# Fitting a helical minibinder to an Asp/Glu racemase

This site on an Asp/Glu racemase from Oscillatoriales posed a mixed chemical problem. Hydrophobic side chains lay among charged groups and exposed backbone, so a binder had to cover greasy surface without leaving polar atoms unpaired.

Target sequence, possibly one domain of the protein: MFVNNQSNRHLRIGLLVLATDQTIEQDFRNMLHSEEVEFYVSRVAYADYDSFENYRAMAKKLTEATALIIPGNSLDVVAYGCTAATVEIGFEVISEHIRAVRPRISCATPITGACKGFNRLGVRRISLLSPYREEVNQSIQRYLNSQGISVVKIASFNIDRDLEKARILPSTIYDAAIQLDAENVEGIFISCTALRATEAITSIESQLGKPVISSNQALLWEALRLGGYNQEISGYGCLMQIV

Starting binder, 64 residues: RKYLEEVKRRLNKEQLAEFEKVLSYMSDDEIDSFVIFIRDLLDNDDDNIVTVLRRIAERLRARR

The two are predicted to dock like this:
């Protein structure tokens, strides 16, 4: 196919990364092999301790961080790289802050992507694996339940700092996820953009024969769908095979 | 390292024996990561720790 003679617009993703996250950028680079998709990063100031107060504090900083993403140039989607903060702040509030700089832009988050992903896969009963303490996990569970996705089992590494989350190996995430399988579990959500979960998706799915969604996988998947990039991505789970 | 001695103190005799078997298959980096998972199982008072350890040991043995 002789595509170099056709007008071919690249999908341009603005990615908001927590200042302390060491994982999401590499996960995006690993999943994206096409020159048709570009992403540009700005970091959001975040105190490196997971708390509802620190999540809410990020909301006030989203507009400033968004303004630093290739200013004066077009973006198709802005992706906000935090699961728990989206649950606490609310998608509409996050979108308002982003759209103060990029009016009417499509916004993606890990939790909205995960909900859409499980719905597309027909998954309604899941296990949740996260690094968070109990109260944060319960807020995520309540959010998912409100979206028709029942969280039937939860496990957590109980790590509040992104620096320590990045030290958890994908093999440890695999072992933890396998223990969350049960007869009534249809899929697994591995929450948090700072966990190296995306590398483990395929091996967990192969072992269990059930869908696995990670925060970084779901975030990219939603951004691609919102941006109109409808090609499959191999090697990162069944969600990425849905266009 | 950070959690290794804590985890060893909290495991009962049977759990500790199985834990040491798992560690014998692991590099230092694997051990540092793995103890975080076992600490979580202990924090949740998980009755399945021996079963989990045996399953992981079988996976690691098959890898070698």
């Amino acid at each position: 196919m002789f595509v170099n003679n056709q007008s071919n617009r690249h999908l341009r993703i603005g990615l908001l990364v927590l200042a302390t996250d060491q994982t999401i950028e590499q996960d995006f680079r690993n999943m994206l092999h096409s020159e048709e998709v570009e992403f540009y990063v700005s970091r959001v100031a975040y105190a490196d301790y997971d708390s509802f107060e620190n999540y809410r504090a990020m909301a006030k900083k989203l507009t400033e961080a968004t303004a630093l993403i290739i200013p004066g140039n077009s973006l198709d989607v802005v992706a906000y790289g935090c699961t728990a903060a989206t649950v606490e702040i609310g998608f509409e509030v996050i979108s308002e802050h982003i759209r103060a700089v990029r009016p009417r832009i499509s916004c993606a988050t890990p939790i909205t992507g995960a909900c859409k992903g499980f719905n597309r896969l027909g998954v309604r009963r899941i296990s949740l694996l996260s690094p968070y303490r109990e109260e944060v996990n319960q807020s995520i569970q309540r959010y998912l339940n409100s979206q028709g996705i029942s969280v039937v089992k939860i496990a957590s590494f109980n790590i509040d700092r992104d620096l320590e989350k990045a030290r958890i190996l994908p093999s440890t995430i695999y072992d933890a996820a396998i223990q969350l399988d049960a007869e009534n579990v249809e899929g697994i959500f591995i929450s948090c953009t700072a966990l190296r979960a995306t590398e483990a998706i395929t091996s967990i799915e192969s072992q269990l024969g059930k869908p696995v969604i990670s925060s970084n996988q779901a975030l990219l998947w939603e951004a691609l769908r919102l941006g109109g990039y409808n090609q499959e991505i191999s090697g990162y789970g069944c969600l990425m095979q849905i266009v | 390292r950070k959690y290794l001695e804590e985890v060893k103190r909290r495991l009962n005799k049977e759990q500790l024996a199985e834990f040491e078997k798992v560690l014998s298959y692991m590099s230092d980096d694997e051990i540092d990561s793995f103890v975080i998972f076992i600490r979580d199982l202990l924090d949740n008072d998980d009755d399945n720790i021996v079963t989990v350890l045996r399953r992981i040991a079988e996976r690691l043995r098959a890898r070698r």

Every structure and binding outcome here came from computation rather than experiment.

At the start, binder helix 3 laid I36 and F37 against target F157 and its neighbours, while binder S33 hydrogen-bonded to target T172 and the backbone of L169. Binder helix 4 met target Y174, D175 and Q179.

## 1. L23V and D32E

After L23V and D32E, the binder was predicted to bind tighter. On binder helix 3, D32 had no stable partner, whereas E32 formed a salt bridge with target R167, plausibly through its extra reach. Binder position 23, in helix 2, stayed off the interface, though its share of the gain was not isolated. Both swaps were kept.

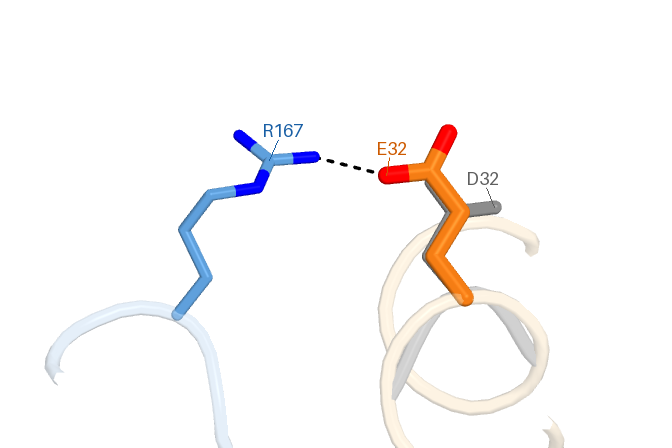
Binder D32E beside target R167, with the old side chain gray, the new one orange and target residues blue. Each close-up shows one of several predicted models, with close polar atoms joined by dashes; some don't hold up in repeat predictions, and the text doesn't count them.

## 2. F34R and D47P

The F34R and D47P changes hurt predicted binding badly. Binder F34, in helix 3, had grazed target T172 and D175, while the binder's loop residue D47 had no lasting contact. The new design could not be placed reliably on the target, so no contacts explained the loss. Neither swap was kept.

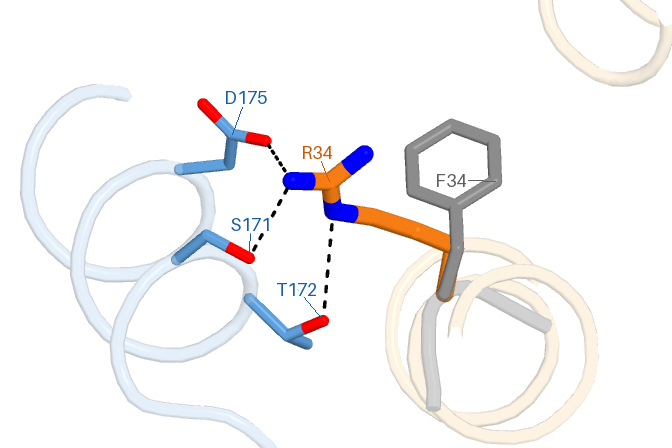
Binder F34R with target S171, T172 and D175.

## 3. D29E and D40G

Variant D29E/D40G, predicted outcome: far tighter than the best design so far. In binder helix 3, E29 rested against target L169, which D29 had only brushed. Binder D40 had lightly touched target A155, S156 and N158, and G40 still skimmed the last two.

Elsewhere, binder K2 and Y3 gained bonds to target E164 and binder F37 reached target T172, while binder R39 lost its hydrogen bond to the target F157 backbone. Removing a poorly paired carboxylate may have let the helix settle, but either swap could have driven the gain. Both were carried forward.

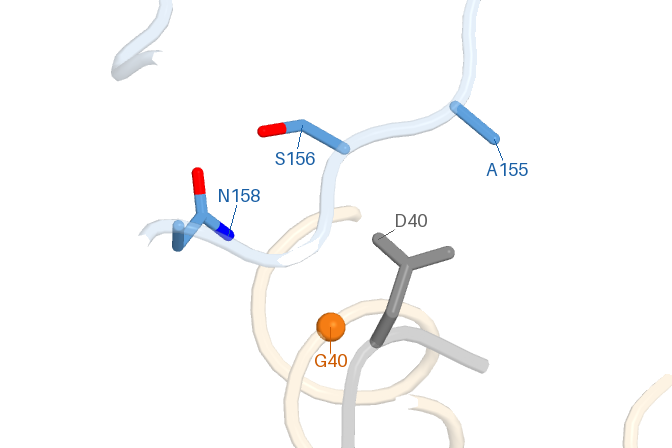
Binder D40G with target A155, S156 and N158.

## 4. K2M and E29Y

After K2M and E29Y, the binder was expected to bind about as before. Near its N-terminus, M2 lost the salt bridge to target E164, while binder Y29 preserved the packing against target L169. The bridge may have been dispensable, or tyrosine may have offset its loss. The swaps were set aside.

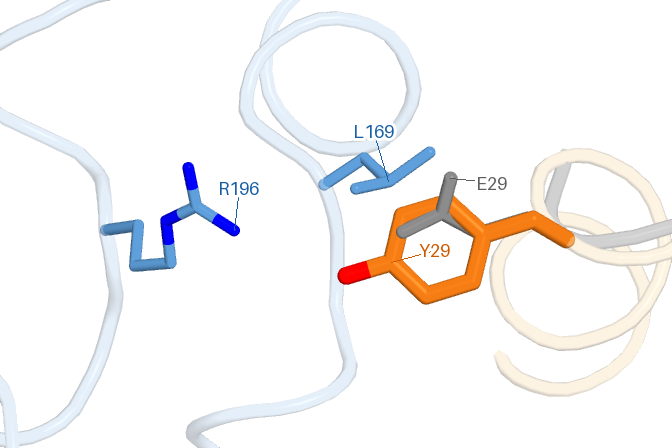
Binder E29Y with target L169 and R196.

## 5. F34Y and F37I

The F34Y and F37I changes sharply weakened modelled binding. Binder F34 had just reached target T172, whereas Y34 packed there and hydrogen-bonded to target D175 and the S171 backbone. Binder I37 retained target T172 and A176 but gave up F157, D175 and Q179. Losing the broad aromatic face at 37 probably outweighed the new bonds, though the swaps were not separated. Both were dropped.

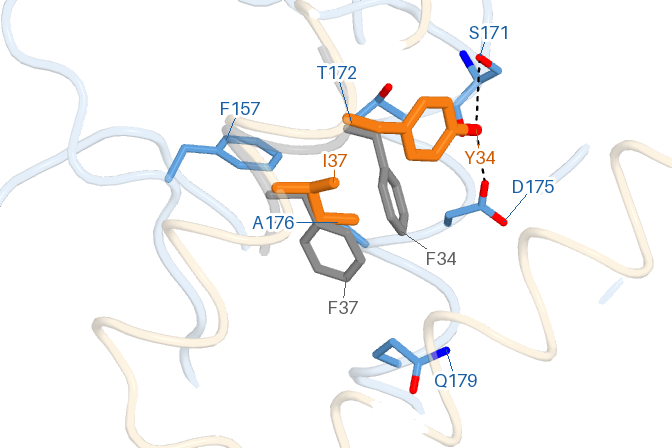
Binder F37I and F34Y with target F157, S171, T172, D175, A176 and Q179.

## 6. F37Q and R59K

Variant F37Q/R59K, predicted outcome: far looser than the best design so far. Of the target residues under binder F37, Q37 held only T172. In binder helix 4, K59 preserved the salt bridge to target D175. Suspicion therefore fell again on position 37, where a flexible amide seemed a poor substitute for a hydrophobic ring. Neither swap was retained.

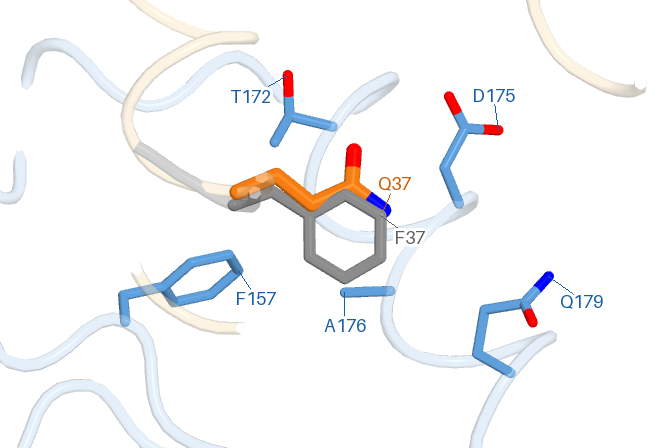
Binder F37Q with target F157, T172, D175, A176 and Q179.

## 7. Y3M and E30A

After Y3M and E30A, the binder was predicted to bind more loosely. In binder helix 1, Y3 had lain against target I159 and hydrogen-bonded to E164, and M3 did neither. In helix 3, the short A30 scarcely reached target L169, where E30 had packed. Binder K2 and D43 also lost their bonds to target E164 and N158, respectively. Either swap could have been costly, and both were discarded.

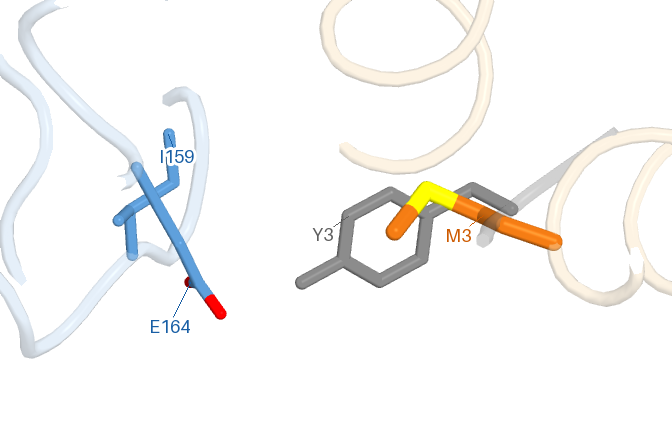
Binder Y3M with target I159 and E164.

## 8. L41F and D43H

The L41F and D43H changes hurt computed binding. Late in binder helix 3, H43 leaned on target N158 without the hydrogen bond that D43 had made. Binder F41, like L41, only grazed target Q179. The lost bond was a plausible cause, although extra bulk at 41 may also have mattered. Neither swap was kept.

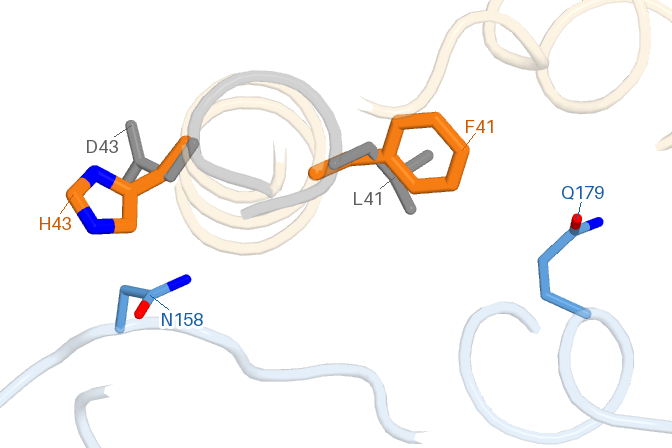
Binder D43H and L41F with target N158 and Q179.

## 9. S33Q and D43Q

Variant S33Q/D43Q, predicted outcome: much looser than the best design so far. Binder S33 had hydrogen-bonded to target T172 and the L169 backbone, and binder D43 to target N158. No dependable bound arrangement emerged afterward. Glutamine may have been too long for serine's close fit, but that remained an inference. Both swaps were dropped.

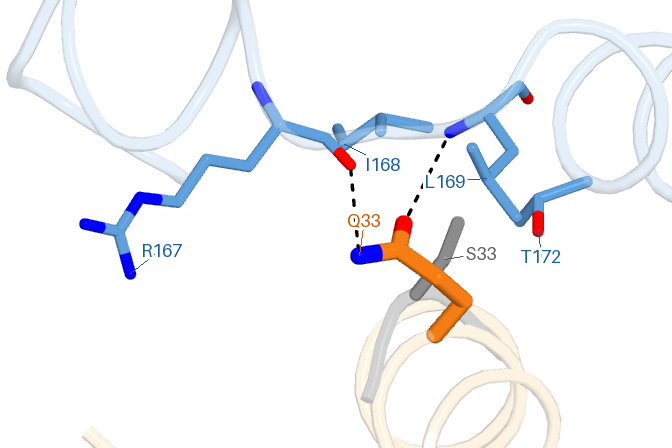
Binder S33Q with target R167, I168, L169 and T172.

## 10. E29D and S33D

After E29D and S33D, the binder was expected to bind far more loosely. Both original residues had packed against target L169, and the new design's placement was uncertain. Earlier designs had docked with D29, which made S33D the likelier disruption: aspartate adds charge and cannot donate serine's hydrogen bond. Neither swap was carried forward.

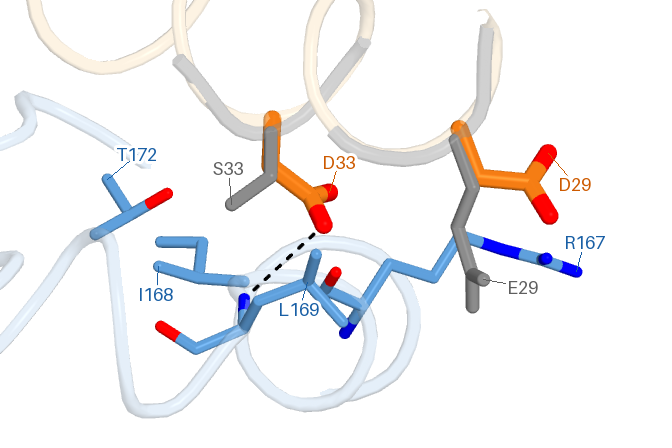
Binder S33D and E29D with target R167, I168, L169 and T172.

## 11. Y3H and E29F

The Y3H and E29F changes greatly weakened predicted binding. Binder H3 lost tyrosine's contacts with target I159 and E164, and the binder K2 salt bridge disappeared too. Binder F29 made only glancing contact with target L169, where E29 had packed. Design 4 had tolerated a ring at 29, which pointed tentatively toward the loss of Y3. Both swaps were rejected.

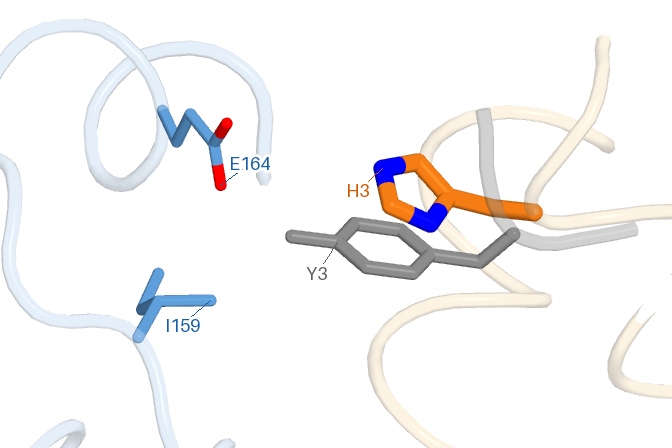
Binder Y3H with target I159 and E164.

## 12. F34H and N44Q

Variant F34H/N44Q, predicted outcome: tighter than the best design so far. Where binder F34 had brushed target T172, H34 packed against it and hydrogen-bonded to both T172 and D175. Further along helix 3, N44 had skimmed target S156 and N158, whereas the longer Q44 hydrogen-bonded to the target I154 backbone. Each swap replaced marginal contact with polar pairing, so either could have helped. Both were kept.

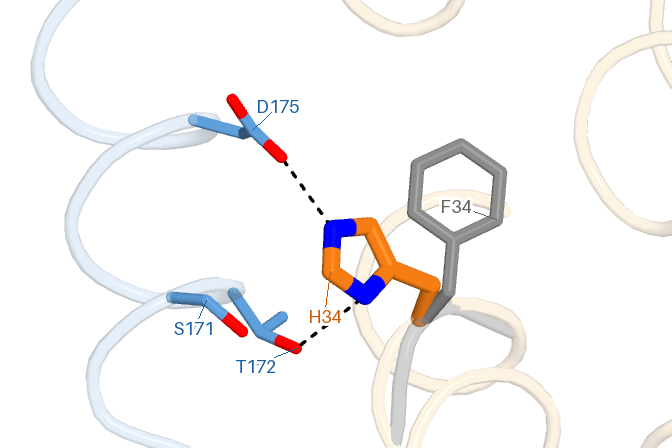
Binder F34H with target S171, T172 and D175.

## 13. V22A and R55K

After V22A and R55K, the binder was predicted to bind much as before. Position 22, in binder helix 2, had no persistent target contact either way. In helix 4, K55 only grazed target Q179, losing arginine's hydrogen bond, which apparently contributed little. The swaps were not adopted.

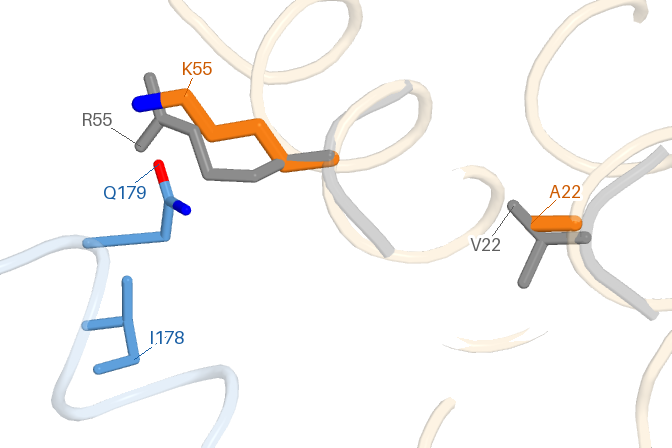
Binder R55K and V22A with target I178 and Q179.

## 14. F37Y and R39P

The F37Y and R39P changes hurt modelled binding severely. Binder F37 had covered target F157, T172, D175 and A176, and binder R39 had hydrogen-bonded to the target N158 backbone. The new complex was too uncertain to interpret. Proline could have distorted helix 3, or tyrosine's hydroxyl could have crowded the interface. Both swaps were discarded.

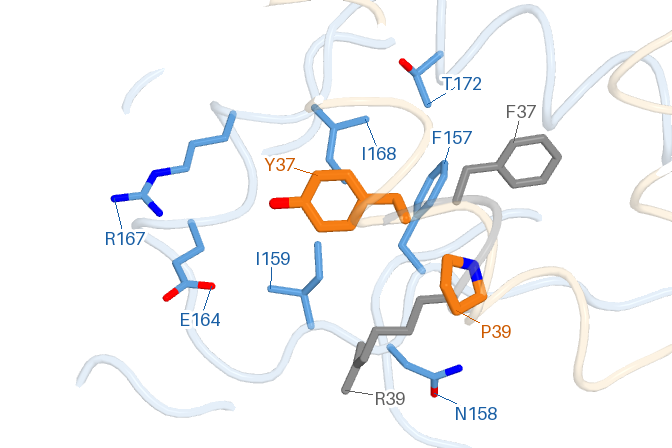
Binder F37Y and R39P with target F157, N158, I159, E164, R167, I168 and T172.

## 15. A57L and R64Q

Variant A57L/R64Q, predicted outcome: on par with the best design so far. Neither binder position 57, in helix 4, nor 64, at the C-terminus, engaged the target steadily before or after, consistent with the neutral result. Neither swap was kept.

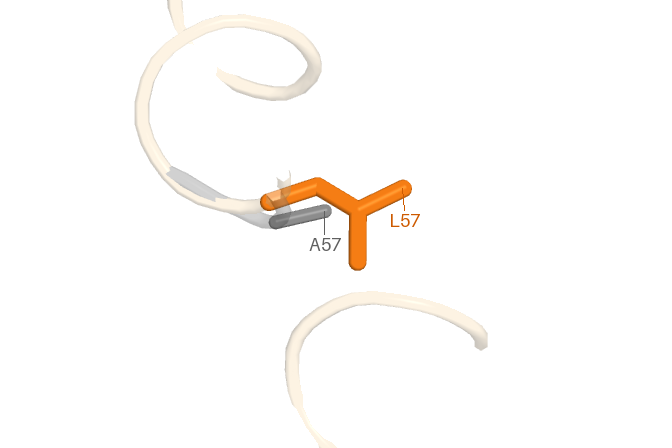
Binder A57L, with no target residue close enough to draw.

## The resulting binder

Design 12 was the best overall, predicted to bind far better than the start and with a confidently modelled interface. It carried L23V, D29E, D32E, F34H, D40G and N44Q.

Final sequence: RKYLEEVKRRLNKEQLAEFEKVVSYMSDEEIESHVIFIRGLLDQDDDNIVTVLRRIAERLRARR

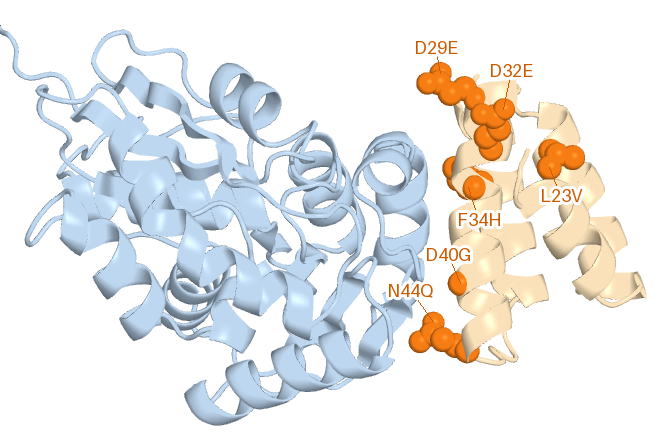
The whole final complex, with the target pale blue, the binder pale orange and side chains that differ from the start as orange spheres.

## What this target wants from a binder

The predictions favored a hydrophobic centre on binder helix 3, with I36 and F37 over target F157, beside a small hydrogen-bonding S33 at target L169 and T172. Around it, they favored polar side chains that reached a partner: binder E32 to target R167, H34 to T172 and D175, D43 to N158, and Q44 to the I154 backbone. The preferred design also had glutamates at 29 and 30 against target L169, glycine at 40, tyrosine at 3 toward target E164, and a positive charge at 59 facing target D175.

The predictions disfavored designs that replaced binder F37, S33, Y3 or D43, or that carried R39P or the F34R/D47P pair. Because swaps always came in pairs, these single-position preferences remained inferences, best supported where different replacements fared alike.